Substitutions in a minibinder against a Citrobacter lipopolysaccharide core biosynthesis protein

A loop leucine, surrounded by three phenylalanines and a valine from the binder, marks this site on the lipopolysaccharide core biosynthesis protein of Citrobacter. The binder is a 66-residue miniprotein. All structures and binding outcomes here are computed predictions, not measurements.

Target sequence: MNILKGEPLNDINESNKEDIKACIQQLHRAGLASNDIHAGNFIRTPSGELRIIDLSCKGSLKICQANDILVLQNKYHMNIEGQGLVYKLIQLKEKFRRLSRKMRGK

Starting binder: PERFYFKTGYQLVYDPNERLFDLYDPNGNRLDLKFSFSKNAIEEVAELFSDESMRERFLRVARAAQ

Folding the sequences together gives this model.
């Protein structure tokens, strides 16, 4: 069945990043997450509706929400911040992992 | 259409014709996006419902939408 009308985004860039950020923030306010953020998962319909073809989650939704924020920050350089203790711990763990990898990969 | 209420007051509304979910905020406003769930997300999203009857109904609907 073809449940998706519209075109996937070619790229996440300056022209759509605010729309993506707003979409992810709304998902997170509802308790949901994407956990697979890339342009191909965002469909813009001819009427302008934004559709997300795969809301994914491995592990808890709080962890998946943290992953969404970190991807937007680190890969797409968006000015966005997560909330809550789970996010803060995951953020710290990722900063340490990146630092450790850098020190070992010299 | 099938309606599911999160503890937060947000609502999922399933459109069986499109096999997609809409999201409504606690005030009943329709948000400007529609989405589907991957198979591995359905179980985790089901845990957002405290009502066992609603949880079972959500699982049935979301799995059928695959």
């Amino acid at each position: 069945m073809n449940i998706l009308k519209g075109e996937p985004l070619n790229d996440i860039n300056e022209s759509n990043k605010e729309d993506i950020k707003a979409c992810i923030q709304q998902l997170h306010r509802a308790g949901l997450a994407s956990n697979d953020i890339h342009a191909g998962n965002f469909i813009r319909t001819p009427s302008g509706e934004l559709r997300i073809i795969d809301l994914s989650c491995k592990g808890s939704l709080k962890i998946c929400q943290a992953n969404d924020i970190l991807v937007l920050q680190n890969k797409y350089h968006m000015n966005i911040e997560g909330q809550g203790l789970v996010y803060k711990l995951i953020q710290l763990k990722e900063k340490f992992r990146r630092l450790s990898r850098k020190m070992r990969g010299k | 259409p099938e309606r599911f209420y999160f503890k937060t007051g947000y609502q999922l509304v399933y459109d069986p014709n499109e096999r997609l979910f809409d999201l409504y905020d606690p005030n009943g406003n329709r948000l400007d996006l529609k989405f589907s769930f991957s198979k591995n997300a359905i179980e985790e999203v089901a845990e957002l419902f405290s009502d066992e009857s609603m949880r079972e109904r959500f699982l049935r609907v979301a799995r059928a939408a695959q």

Each variant makes one substitution in the current lead, the best binder so far.

1. Glu18 to Phe changes a loop residue that only grazes target Met1 and Ile3. This binder is a predicted hit comparable to the starting design, which remains the lead. Phe18 rests against target Asn2 and binder Asn40 reaches target Lys58, apparently adding little.

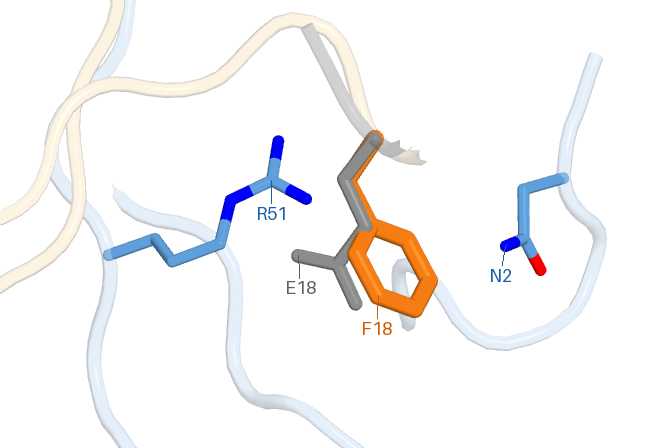
Glu18 to Phe near target Asn2 and Arg51, with the old side chain gray, the new one orange and target residues blue. These views use one predicted model apiece and draw its polar contacts as dashes; the text follows the consensus of the predictions, so the two can differ.

2. Phe35 to Lys replaces a fourth-strand ring nestled against target Leu32, Ile52 and Leu55. The prediction for this variant is that it binds far worse. No reliable bound arrangement emerges, probably because a charged side chain suits this hydrophobic patch poorly.

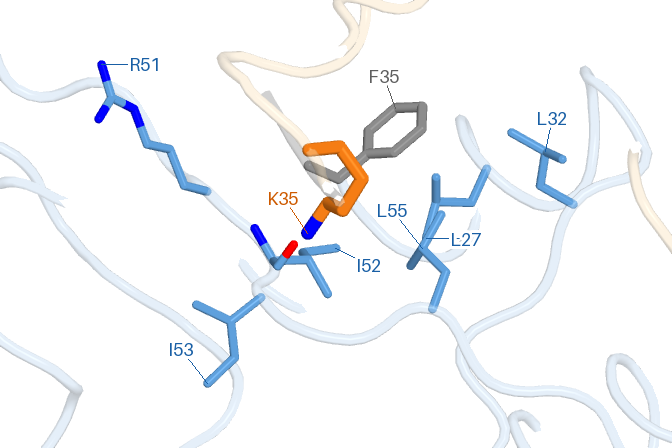
Phe35 to Lys, laid onto the earlier pose, with target Leu27, Leu32, Ile52 and Leu55.

3. Asp32 to Leu alters a loop residue that brushes target Leu50. Should it be adopted, the target is expected to be held more weakly. The new leucine finds no steady partner, and binder Ala41 leaves target Ser56. A hydrophobic group may be going unrewarded here.

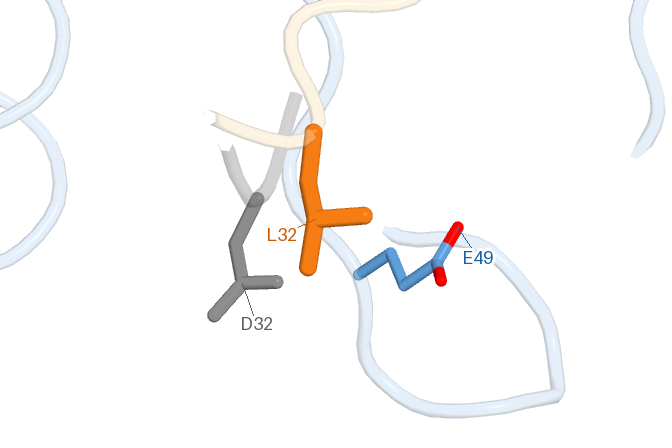
Asp32 to Leu beside target Glu49.

4. Asn40 to Ser shortens a first-helix residue that hydrogen-bonds to target Ser56 and the Cys57 backbone. If it were made, predicted binding would be about the same, so the lead stands. Serine keeps only the Cys57 bond, suggesting that the other is dispensable.

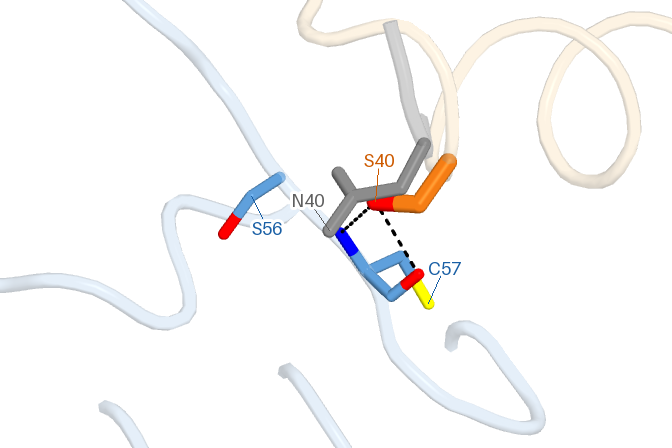
Asn40 to Ser with target Ser56 and Cys57.

5. Tyr10 to Gln removes a second-strand ring lying against target Arg29 and Ala30. There is reason to expect weaker binding. Glutamine hydrogen-bonds to the Ala30 backbone, but the binder shifts and its Glu44 leaves target Gly59 and Leu61. The ring may help set the binder's orientation.

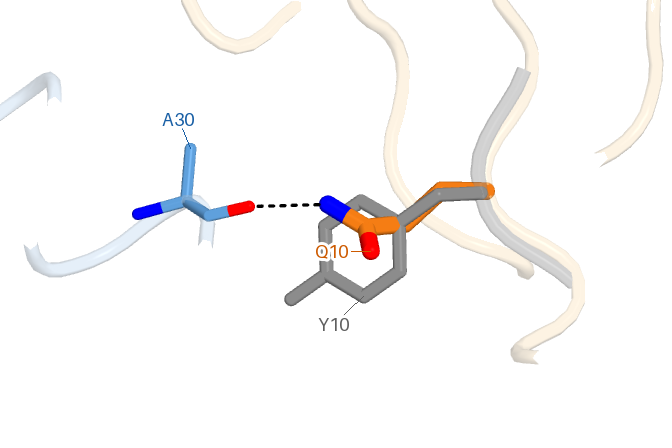
Tyr10 to Gln near target Ala30, with the old binder laid onto the new pose.

6. Ser50 to Lys changes a loop residue with no stable target contact. This binder is a stronger predicted hit and becomes the current lead. Lys50 also lacks a steady partner, so the effect seems indirect: binder Leu33 gains target Leu27 and Ile52, and binder Ser36 adds a backbone hydrogen bond with target Asp54.

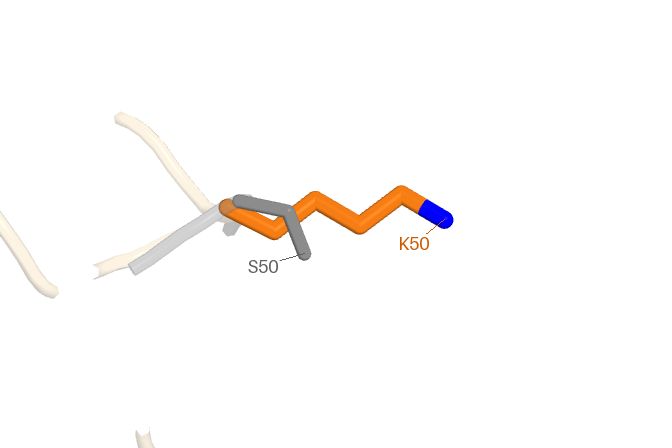
Ser50 to Lys, with no target residue close enough to draw.

7. Glu18 to Lys reverses a charge that, in the current lead, forms a salt bridge with target Arg51. For this variant, the modelled verdict is worse binding. Lys18 merely skims target Asn2 and Ile3, and binder Leu33 and Ser36 lose contacts with target Ile52. The broken charge pair is the likely cause.

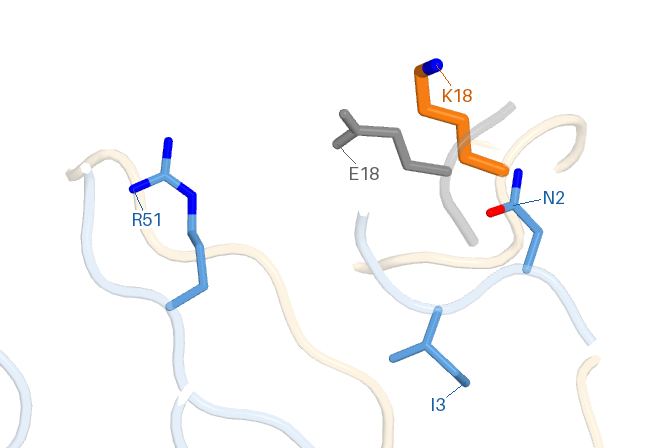
Glu18 to Lys with target Asn2, Ile3 and Arg51.

8. Lys34 to Tyr replaces a fourth-strand residue that lies against the like-charged target Arg51 and pairs with the Ile52 backbone. Should it be adopted, a weaker hold is predicted. Tyrosine meets target Ile3, while Arg51 pairs with binder Asp32 instead of Glu18. This rearrangement may cost more than relieving the repulsion gains.

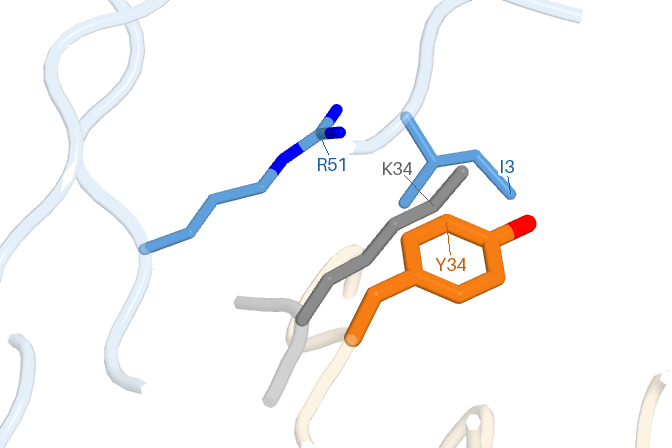
Lys34 to Tyr with target Ile3 and Arg51.

9. Glu18 to His puts a mostly neutral ring in place of target Arg51's salt-bridge partner. If it were made, computed binding would be compromised. His18 leans on target Ile3, and binder Lys34 loses its backbone bond to target Ile52. The bridge again seems important; Phe was perhaps tolerated because the starting design had no such bridge to lose.

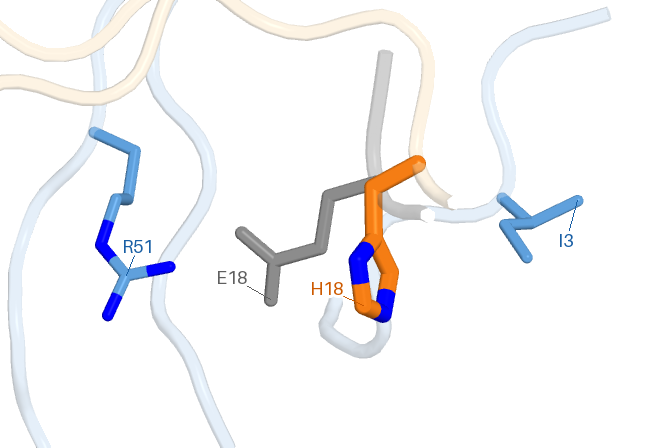
Glu18 to His with target Ile3 and Arg51.

10. Leu48 to Glu puts a charge on a loop residue touching target Leu61. There is reason to expect much weaker binding. Glutamate still touches Leu61, but the bridge from binder Glu18 to target Arg51 disappears, as does binder Phe35's contact with target Leu27. A carboxylate against a hydrophobic side chain plausibly unsettles the wider interface.

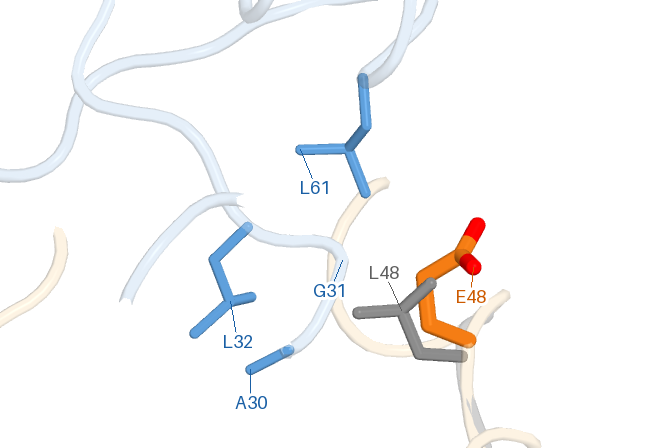
Leu48 to Glu with target Ala30, Gly31, Leu32 and Leu61.

11. Glu44 to Arg reverses a first-helix charge beside target Lys58 and Gly59. This binder is modelled as a stronger hit and becomes the current lead, retaining Lys50. Arginine hydrogen-bonds to the backbone of both target residues and rests on Gly59 and Leu61. Either these contacts or removal of the acid could explain the gain.

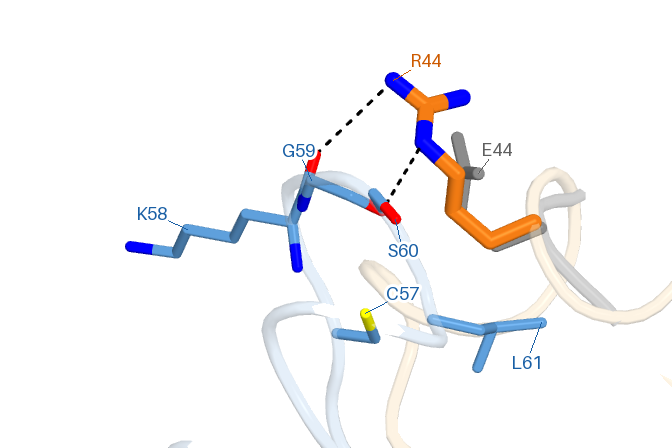
Glu44 to Arg along target Cys57 through Leu61.

12. Asp32 to Leu returns, now removing an acid close to the like-charged target Glu49. This time, the variant is predicted to bind far worse. The leucine settles on target Cys23 and Leu27, while binder Leu33 loses target Cys23 and Gln26 and binder Glu18 loses its salt bridge. It appears to displace its neighbor.

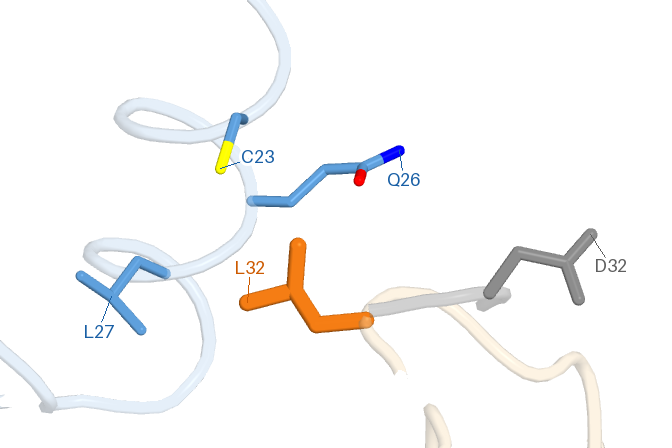
Asp32 to Leu with target Cys23, Gln26 and Leu27, the old binder laid onto the new pose.

13. Ser36 to Ala trims a fourth-strand residue whose backbone pairs with target Ile52, Asp54 and Leu55, and whose hydroxyl bonds to the Asp54 backbone. Should it be adopted, the expected grip is weaker. Alanine pairs with target Ile53 and Leu55, and binder Glu18's bridge is lost. The hydroxyl probably helps keep the strands aligned.

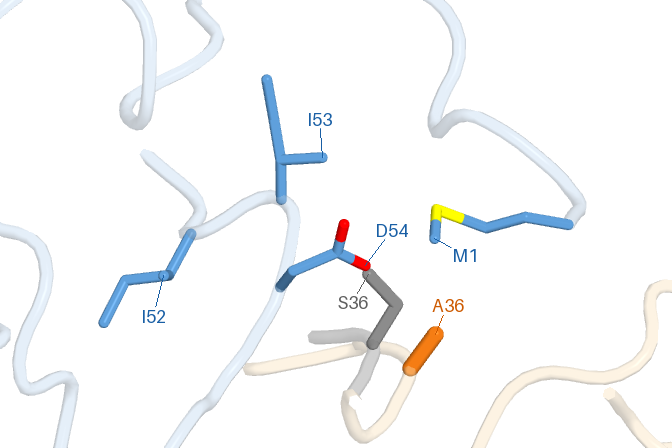
Ser36 to Ala with target Ile52, Ile53 and Asp54.

14. Ala41 to Glu enlarges a first-helix residue sitting against target Ser56. If it were made, predicted binding would be severely compromised. Glutamate contacts target Leu55 through Cys57 and hydrogen-bonds to that loop's backbone. However, binder Arg44 loses its hydrogen bonds and binder Phe6 leaves target Leu32, which suggests crowding.

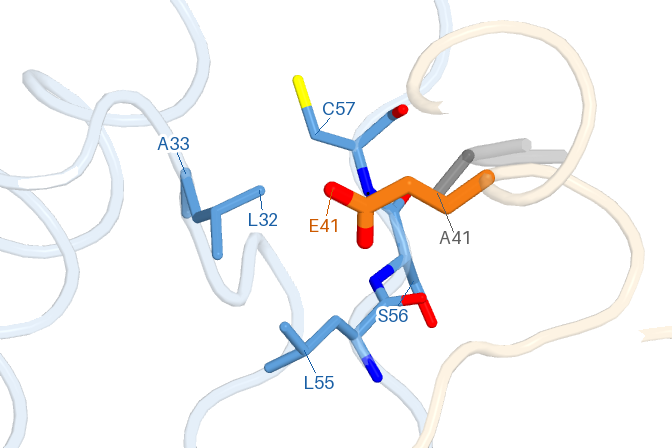
Ala41 to Glu with target Leu32, Leu55, Ser56 and Cys57.

15. Pro16 to Glu changes a loop residue with no lasting target contact. There is reason to expect stronger binding, and this variant becomes the current lead. Glu16 has no steady partner either. Binder Arg44 adds packing against target Lys58, but the contacts do not clearly explain the gain.

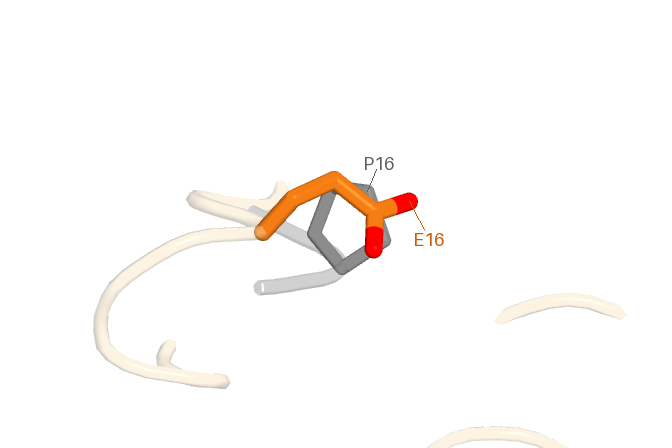
Pro16 to Glu, with no target residue near enough to show.

16. Arg44 to Pro removes a side chain that hydrogen-bonds to the backbone of target Lys58 and Gly59 and touches Leu61. This binder is a comparable predicted hit, so arginine stays. Proline contacts target Cys57 and Leu61, and binder Asn40 regains bonds to target Ser56 and Cys57. Reaching Leu61 without a negative charge may matter more than arginine's hydrogen bonds.

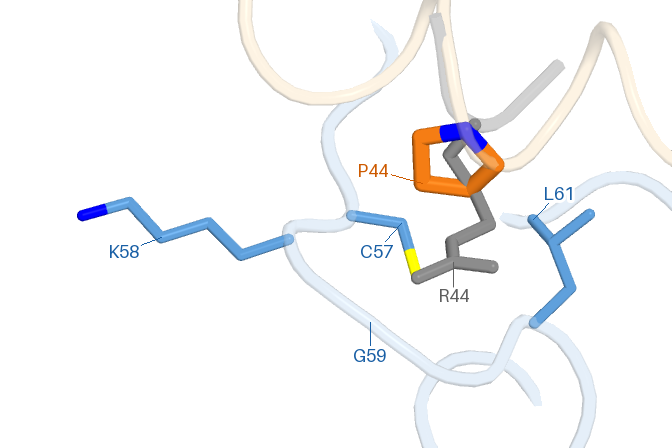
Arg44 to Pro with target Cys57, Lys58, Gly59 and Leu61.

The best design overall carries Ser50 to Lys, Glu44 to Arg and Pro16 to Glu. It is predicted to bind far better than the starting binder, with a confidently modelled interface.

Final binder: PERFYFKTGYQLVYDENERLFDLYDPNGNRLDLKFSFSKNAIERVAELFKDESMRERFLRVARAAQ

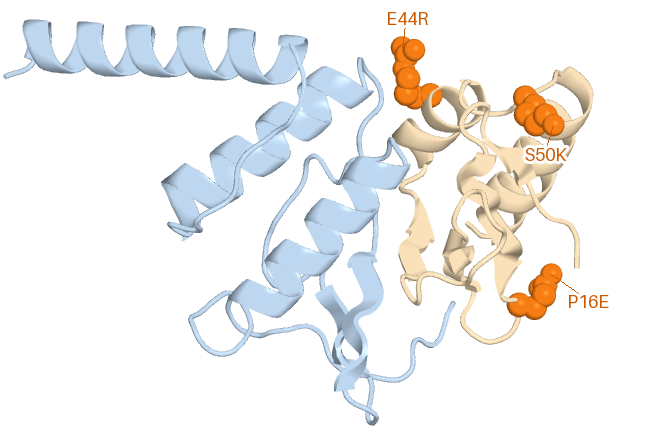
The final complex, with the target pale blue, the binder pale orange and the substituted side chains as orange spheres.

The predictions favor a binder whose fourth strand pairs with the target backbone from Ile52 to Leu55, with hydrophobic Leu33 and Phe35 covering the patch around target Leu27, Leu32 and Ile52, and a serine hydroxyl at position 36. Around that core, they favor an aromatic ring at binder position 10, an acid at 18 facing target Arg51, lysine over tyrosine at 34, and a small residue at 41. Target Leu61 is best met by leucine at binder position 48 and arginine or proline at 44. Binder Glu16 and Lys50 are favored despite making no steady contact.

The predictions argue against lysine at binder position 35, glutamate at 41 or 48, and leucine at 32. More generally, they disfavor new local contacts that come at the expense of the strand pairing or the salt bridge from binder Glu18 to target Arg51.